Student: How can a nanobody grip a loop-rich site where greasy side chains sit among charges and exposed backbone? The target is human mitochondrial protein C2orf69.

Target sequence: SSCSQARTMNPGGSGGARCSLSAEVRRRQCLQLSTVPGADPQRSNELLLLAAAGEGLERQDLPGDPAKEEPQPPPQHHVLYFPGDVQNYHEIMTRHPENYQWENWSLENVATILAHRFPNSYIWVIKCSRMHLHKFSCYDNFVKSNMFGAPEHNTDFGAFKHLYMLLVNAFNLSQNSLSKKSLNVWNKDSIASNCRSSPSHTTNGCQGEKVRTCEKSDESAMSFYPPSLNDASFTLIGFSKGCVVLNQLLFELKEAKKDKNIDAFIKSIRTMYWLDGGHSGGSNTWVTYPEVLKEFAQTGIIVHTHVTPYQVRDPMRSWIGKEHKKFVQILGDLGMQVTSQIHFTKEAPSIENHFRVHEVF

Starting nanobody: QVQLQESGGGLVQPGSSLRLSCAASGFTFSKYDMHWVRQAPGKGPEWVSSISYSGRMTNYATSVKGRFSISRDNPSKTLYLQMNSLRPEDSAVYYCAKDKQPLWKSSNYDHRGQGTQVTVSS

Modelled complex:
Amino acid sequence: SSCSQARTMNPGGSGGARCSLSAEVRRRQCLQLSTVPGADPQRSNELLLLAAAGEGLERQDLPGDPAKEEPQPPPQHHVLYFPGDVQNYHEIMTRHPENYQWENWSLENVATILAHRFPNSYIWVIKCSRMHLHKFSCYDNFVKSNMFGAPEHNTDFGAFKHLYMLLVNAFNLSQNSLSKKSLNVWNKDSIASNCRSSPSHTTNGCQGEKVRTCEKSDESAMSFYPPSLNDASFTLIGFSKGCVVLNQLLFELKEAKKDKNIDAFIKSIRTMYWLDGGHSGGSNTWVTYPEVLKEFAQTGIIVHTHVTPYQVRDPMRSWIGKEHKKFVQILGDLGMQVTSQIHFTKEAPSIENHFRVHEVF
Amino acid sequence: QVQLQESGGGLVQPGSSLRLSCAASGFTFSKYDMHWVRQAPGKGPEWVSSISYSGRMTNYATSVKGRFSISRDNPSKTLYLQMNSLRPEDSAVYYCAKDKQPLWKSSNYDHRGQGTQVTVSS
Repeated sequence: SSCSQARTMNPGGSGGARCSLSAEVRRRQCLQLSTVPGADPQRSNELLLLAAAGEGLERQDLPGDPAKEEPQPPPQHHVLYFPGDVQNYHEIMTRHPENYQWENWSLENVATILAHRFPNSYIWVIKCSRMHLHKFSCYDNFVKSNMFGAPEHNTDFGAFKHLYMLLVNAFNLSQNSLSKKSLNVWNKDSIASNCRSSPSHTTNGCQGEKVRTCEKSDESAMSFYPPSLNDASFTLIGFSKGCVVLNQLLFELKEAKKDKNIDAFIKSIRTMYWLDGGHSGGSNTWVTYPEVLKEFAQTGIIVHTHVTPYQVRDPMRSWIGKEHKKFVQILGDLGMQVTSQIHFTKEAPSIENHFRVHEVF
Repeated sequence: QVQLQESGGGLVQPGSSLRLSCAASGFTFSKYDMHWVRQAPGKGPEWVSSISYSGRMTNYATSVKGRFSISRDNPSKTLYLQMNSLRPEDSAVYYCAKDKQPLWKSSNYDHRGQGTQVTVSS
């Protein structure tokens, strides 16, 4: 249905007609969290949330008491997306003298594409903490990185702990904001109104810090659940440079499982997607160490890889394609469920097709 | 063949200013991001600043932010580093470096010059 509208939102749409967004996406609440700490309070990330549409929720036991045990919300699924180089909030991209041409792949627009792809899931975009020259995404809080964001993977950096604590803190912040909005008239588009079709905007800093001024209840606003870790399951998606986060998590699996909370989080991950992973550095774009992959295979996580000639057939970075094949082969030999696709093979490698992987995965 | 020639270093007192220049040849200067890197005796190289190929985007190491300013003049194929409020810890050999390019694929330098010495002492 309207899930494919992300493509029609983007194609040559510099003023032309565009397909309407699905009603489902327009009804999603959008929240921008500008400072979310991880395990180290000095390490924070910005997150963008498109909340799942609340369906079937008939408010019964309101007062938002966190201790109420009776009707628990249904299990939630959360998609965690790690963007690549160039990607930023739409407003920043349109004002960037070099990146404006890729504005259709802003954090907000990709979140919308993912919401169509995963219509019953909470969509989280986890922004890198540093962008070199405002274009190279650098995941310093997740992995040891050089100045361009190329990773140096190890087993003990702490990426799992950082991610877990980001989620704990982001969920708490979101619960406070969304719960208060659920109790109040949801028509205040002041701070949270920067999202396109709802009172929350993603392109204009849609973090809703005014929730408390809107505390008058609206029963219709109680049709959704705030994010909750209880019985939650996860899909992780890395795109381009964002794949370095997924790779670092793999290196850490054996050590990270020793923490009971992180082990439970690992067991809640159902699927991981590597979308056209790539960076410079000469090696280690894909994980090819059998001992690391043996540990990963024991998780039972479903693996998807989606690549394009832009990354896997680049003669100046020939290791990327070789490593991708080795990653897929080793995991397959270990018995993991792996789906792997190369897209746009009949077209010349291009940055355009690199981004279009979001539309075809 | 890529050539980069740094100049403008010297011995100065704390609080002084210096302007470093880097003359580039052997490549299409306007297509490459450029960097300043410094190396003090007995230490590894330290990234100082970067500038995009158009000159419109810049980044600085935390230790120099607010004191140093990178710029480029693409017609003259010259990179600059204005260094203000110099401190003894800024003493190092300063190198300009060419990014590997094309554009956003690069994350390493592929060439640097001979360097120019900056010494800040009373």

Tutor: It has to cover nonpolar surface while giving buried polar groups new partners. Every structure and binding effect here is computed rather than measured. Numbering runs sequentially along each chain, without an antibody scheme.

Student: The starting nanobody has no reliable modelled pose, so its contacts are unknown. In its CDR3, are methionine in place of Pro102 and tryptophan in place of Tyr109 harmful or helpful?

Tutor: Probably harmful, by prediction. This mutant has no dependable pose either, so contacts cannot explain it. The start remains the running best.

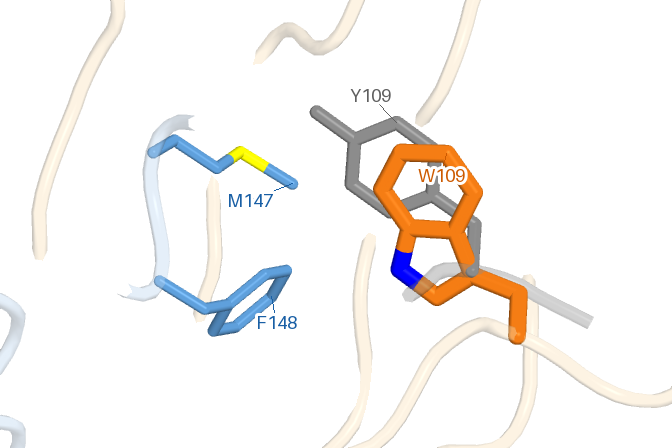
Tryptophan in place of Tyr109, with the old side chain gray, the new one orange, and target Met147 and Phe148 blue. In every panel, a dashed line is a polar contact in that particular model; the description keeps to bonds found in a majority of the models.

Student: True or false: histidine in place of Leu103 with leucine in place of Ser107, both in CDR3, weakens binding.

Tutor: False; predicted binding is roughly equal. Placement is still uncertain, and neither mutation is kept.

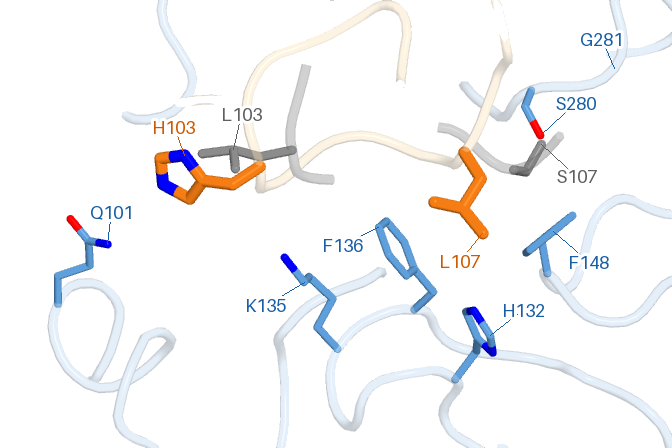
Histidine in place of Leu103 and leucine in place of Ser107, with target residues including Lys135, Phe136 and Phe148.

Student: What do glutamate in place of Asp33, in CDR1, and tryptophan in place of Leu103 do to affinity?

Tutor: They lower predicted affinity and are dropped. Both add bulk, but without a trustworthy pose the cause is unclear.

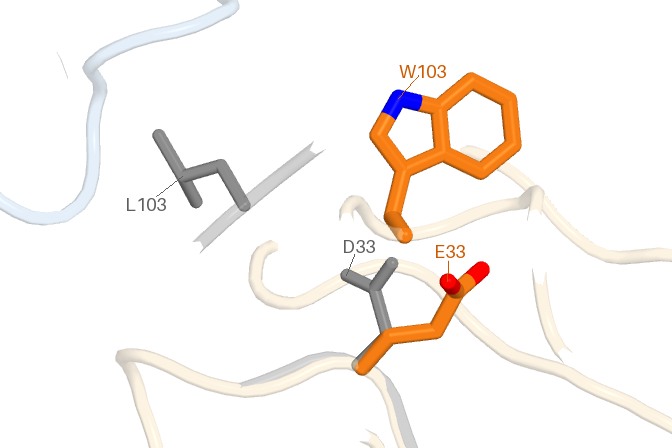
Glutamate in place of Asp33 and tryptophan in place of Leu103, with the old binder laid onto the new pose.

Student: Say whether serine in place of Arg56, in CDR2, with tyrosine in place of Leu103 hurts or helps.

Tutor: It helps predicted binding, and this mutant becomes the running best. A credible pose appears: Ser56 rests against target Pro97 and hydrogen-bonds to target Glu98, while Tyr103 only grazes target Lys135 and Phe136. Serine may fit where arginine is too long, though the pair shares the credit.

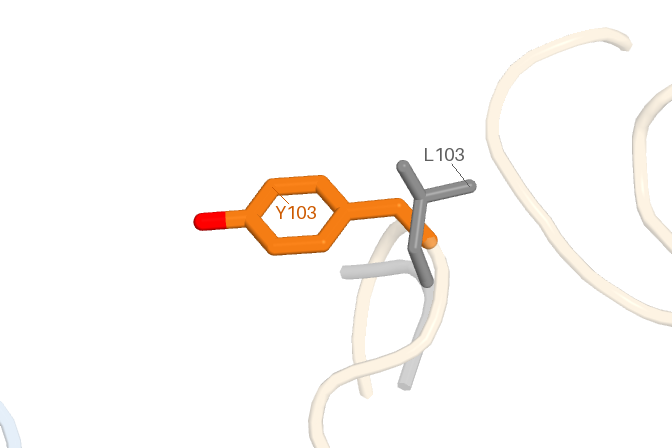
Tyrosine in place of Leu103, with no target residue near enough to draw.

Student: Binder Tyr109 lies against target Phe148. Is phenylalanine in place of Tyr109, with arginine in place of that Ser56, harmful or helpful?

Tutor: Harmful, in the prediction, and the pose becomes uncertain. Losing serine's fit beside target Glu98 could be responsible, but so could losing tyrosine's hydroxyl.

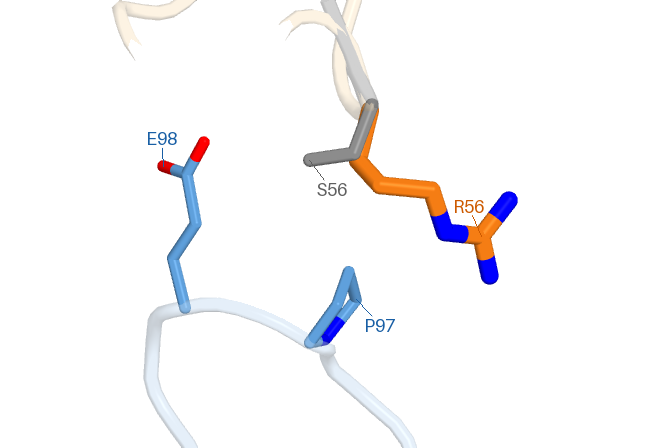
Arginine in place of Ser56, beside target Pro97 and Glu98.

Student: Binder Asp33 touches target Leu133 and forms a salt bridge with target Lys135. True or false: phenylalanine in place of Asp33 loosens binding.

Tutor: True; predicted binding is far weaker, with no reliable pose. A bulky, uncharged ring cannot supply the salt bridge and may crowd the site, so aspartate stays.

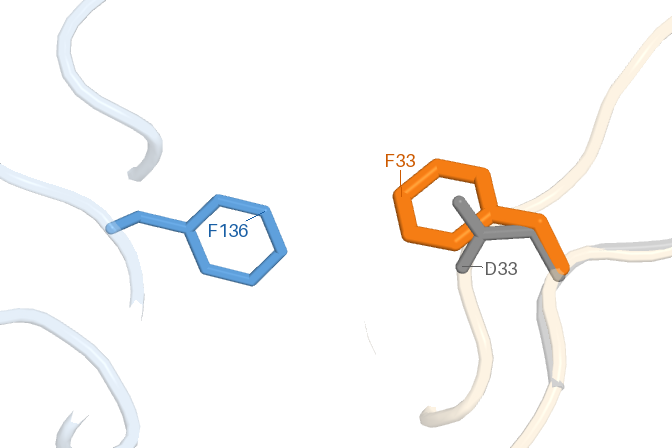
Phenylalanine in place of Asp33, near target Phe136, with the old binder laid onto the new pose.

Student: Binder Ser54 hydrogen-bonds to target Glu98 through both backbone and side chain, and Ser56 bonds to it too. What do asparagine in place of Ser54 and arginine in place of Ser56 do to affinity?

Tutor: They lower predicted affinity sharply, leaving the placement unresolved. Small hydroxyl groups can gather closely around a carboxylate, and larger replacements plausibly disrupt that arrangement, even when one is positively charged.

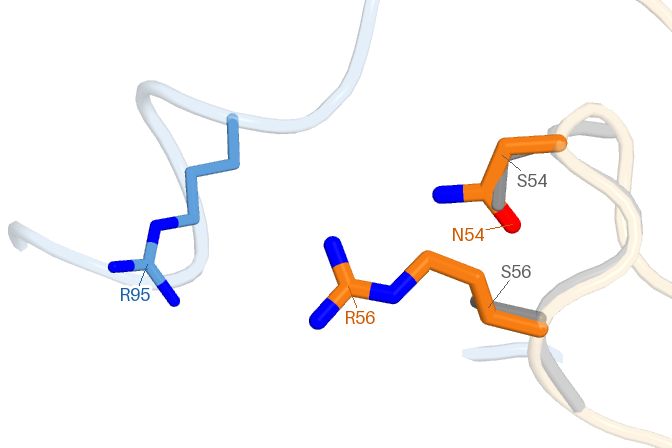
Asparagine in place of Ser54 and arginine in place of Ser56, near target Arg95, with the old binder laid onto the new pose.

Student: Met57 in CDR2 lies against target His96, Pro97, Leu133 and His134. Does histidine in place of Met57 hurt or help?

Tutor: It hurts modelled binding. Histidine keeps target Leu133 and His134, hydrogen-bonding to the latter, but loses the other two. The pose shifts, bringing binder Asp33 near the like charge of target Glu98. Flexible methionine seems to span this patch better, and it stays.

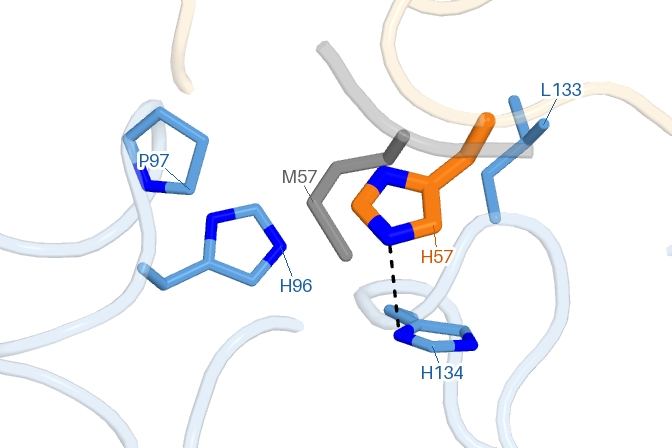
Histidine in place of Met57, among target His96, Pro97, Leu133 and His134.

Student: Binder Tyr53, like Ser56, contacts target Glu98. Is serine in place of Tyr53, with arginine in place of Ser56, harmful or helpful?

Tutor: Harmful, by prediction, with no dependable pose. Every mutant restoring Arg56 fares worse, which casts suspicion on arginine, although each carries a second mutation. The running best is unchanged.

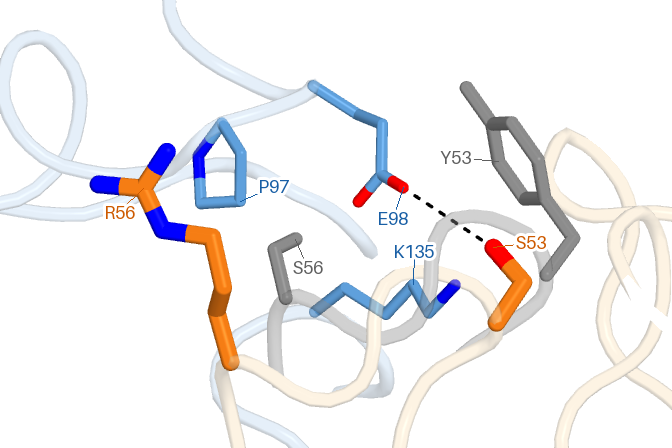
Serine in place of Tyr53 and arginine in place of Ser56, with target Pro97, Glu98 and Lys135.

Student: The binder's Gln101, in CDR3, touches target Met316. True or false: tyrosine in place of Gln101 weakens binding.

Tutor: False; it is predicted to bind far more tightly, and the mutation joins the running best. Tyrosine reaches target Ser280 and Arg317 as well as Met316. Elsewhere, binder Trp104 gains a hydrogen bond to target Asn99 and contact with the target's own Gln101, while binder Ser106 meets target His279. The broad ring probably suits the long methionine and arginine side chains and helps seat the loop.

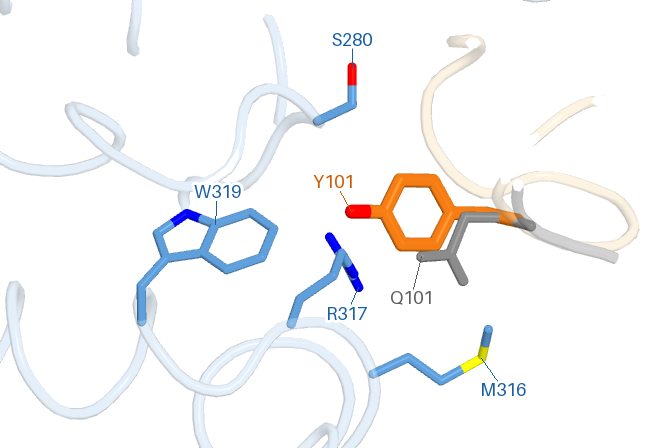
Tyrosine in place of binder Gln101, with target Ser280, Met316, Arg317 and Trp319.

Student: Besides bonding to target Asn99, binder Trp104 nestles against target Val86, Gln101, Trp102 and Ile351. What does leucine in place of Trp104 do to affinity?

Tutor: It lowers computed affinity, so tryptophan stays. Leucine touches target Val86, Lys135 and Ile351 but loses Asn99, Gln101 and Trp102. Greasiness alone appears insufficient without tryptophan's breadth and hydrogen-bonding ring nitrogen.

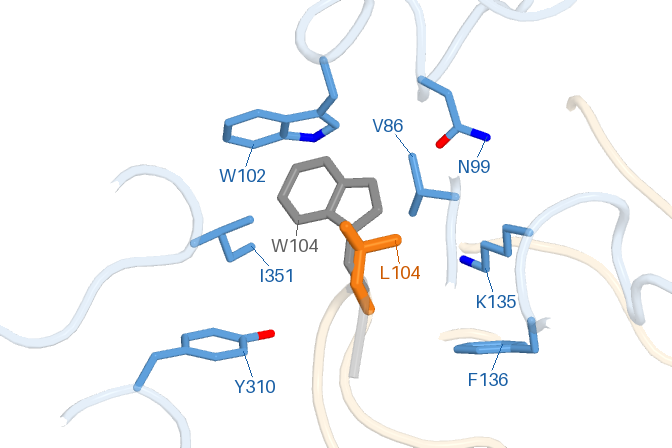
Leucine in place of Trp104, with target residues including Val86, Asn99, Trp102 and Ile351.

Student: Asn108 in CDR3 only brushes target Phe148, Ser280 and Gly281. Say whether glutamate in place of Asn108 hurts or helps.

Tutor: It helps predicted binding and is carried forward. Glutamate settles against target Ser280 without a salt bridge to the target. Binder Lys105 gains packing with target Asp314, leaving target Tyr310 and the like charge of target Arg317, while binder Ser106 loses target His279. The benefit may be indirect, through a better-placed lysine.

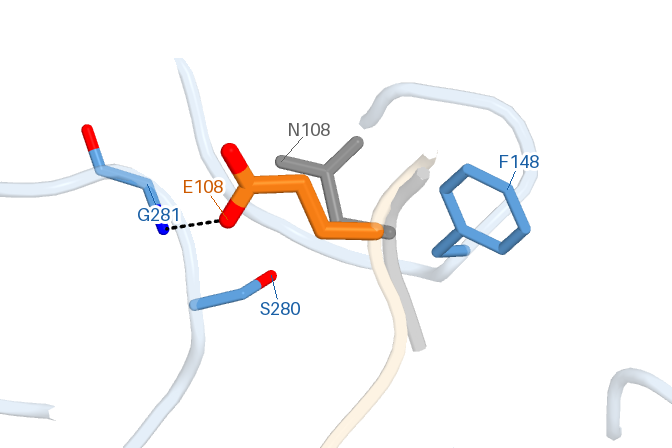
Glutamate in place of Asn108, beside target Phe148, Ser280 and Gly281.

Student: In CDR2, Ser50 touches target Leu133, and Ser54 bonds to target Glu98. Are tyrosine in place of Ser50 and arginine in place of Ser54 harmful or helpful?

Tutor: Very harmful, by prediction, and no credible pose remains. These positions may lack room for large side chains, though the blame cannot be divided. Both serines stay.

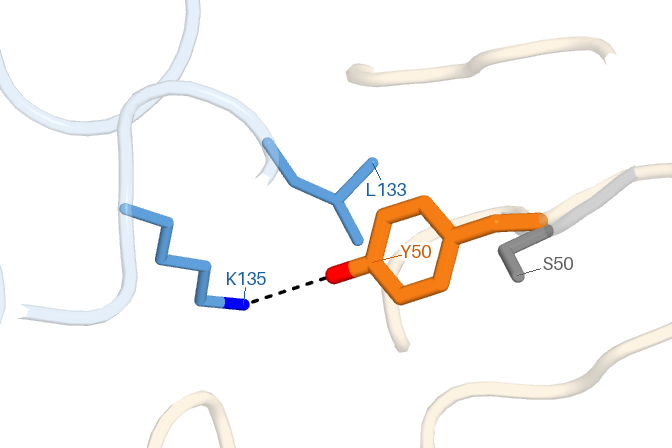
Tyrosine in place of Ser50, near target Leu133 and Lys135, with the old binder laid onto the new pose.

Student: Ser107 in CDR3 sits against target Phe136 and Phe148, and its backbone hydrogen-bonds to target Ser280. True or false: glutamine in place of Ser107 weakens binding.

Tutor: True, it is expected to bind less tightly. Glutamine keeps those contacts and adds a hydrogen bond to target His132. Despite other gains, binder Pro102, Lys105 and Glu108 lose their packing against target Met316, Asp314 and Ser280, respectively. Accommodating the longer side chain may unsettle the loop.

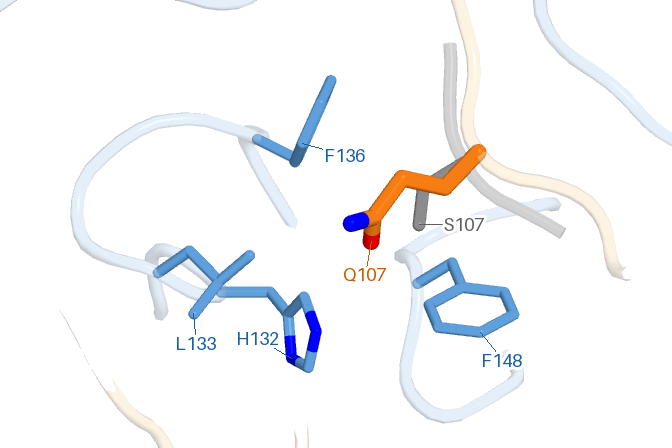
Glutamine in place of Ser107, with target His132, Leu133, Phe136 and Phe148.

Student: Which design comes out best overall?

Tutor: The one with serine in place of Arg56, tyrosine in place of both Gln101 and Leu103, and glutamate in place of Asn108. It is predicted to bind far better than the start, with a confidently modelled interface.

Its sequence: QVQLQESGGGLVQPGSSLRLSCAASGFTFSKYDMHWVRQAPGKGPEWVSSISYSGSMTNYATSVKGRFSISRDNPSKTLYLQMNSLRPEDSAVYYCAKDKYPYWKSSEYDHRGQGTQVTVSS

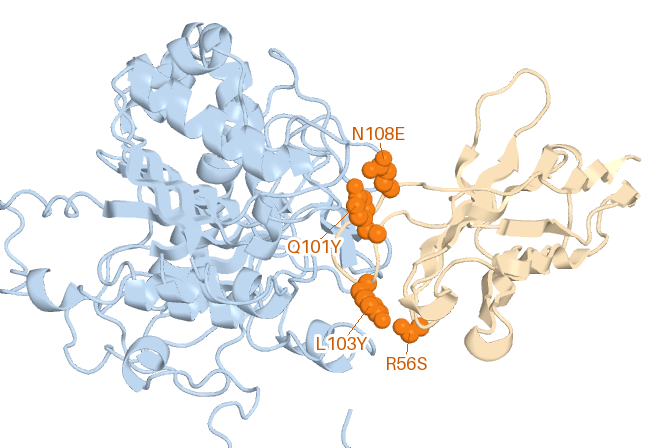
The whole final complex, with the target pale blue, the binder pale orange, and side chains that differ from the start as orange spheres.

Student: So what does this target want from a binder?

Tutor: In CDR3, the predictions favor broad aromatics: Tyr101 against target Met316 and Arg317, and Trp104 reaching target Asn99 and Trp102. They also favor a compact Ser107 by the target's phenylalanines and Glu108 beside target Ser280. Elsewhere, they favor binder serines 52, 54 and 56 donating hydrogen bonds to target Glu98, Asp33 pairing with target Lys135, and a flexible Met57 against target His96 and His134.

They disfavor phenylalanine at binder position 33, histidine at 57, leucine at 104 and glutamine at 107. Bulk at 50, 54 and 56 also looks best avoided, though that evidence comes only from paired mutations.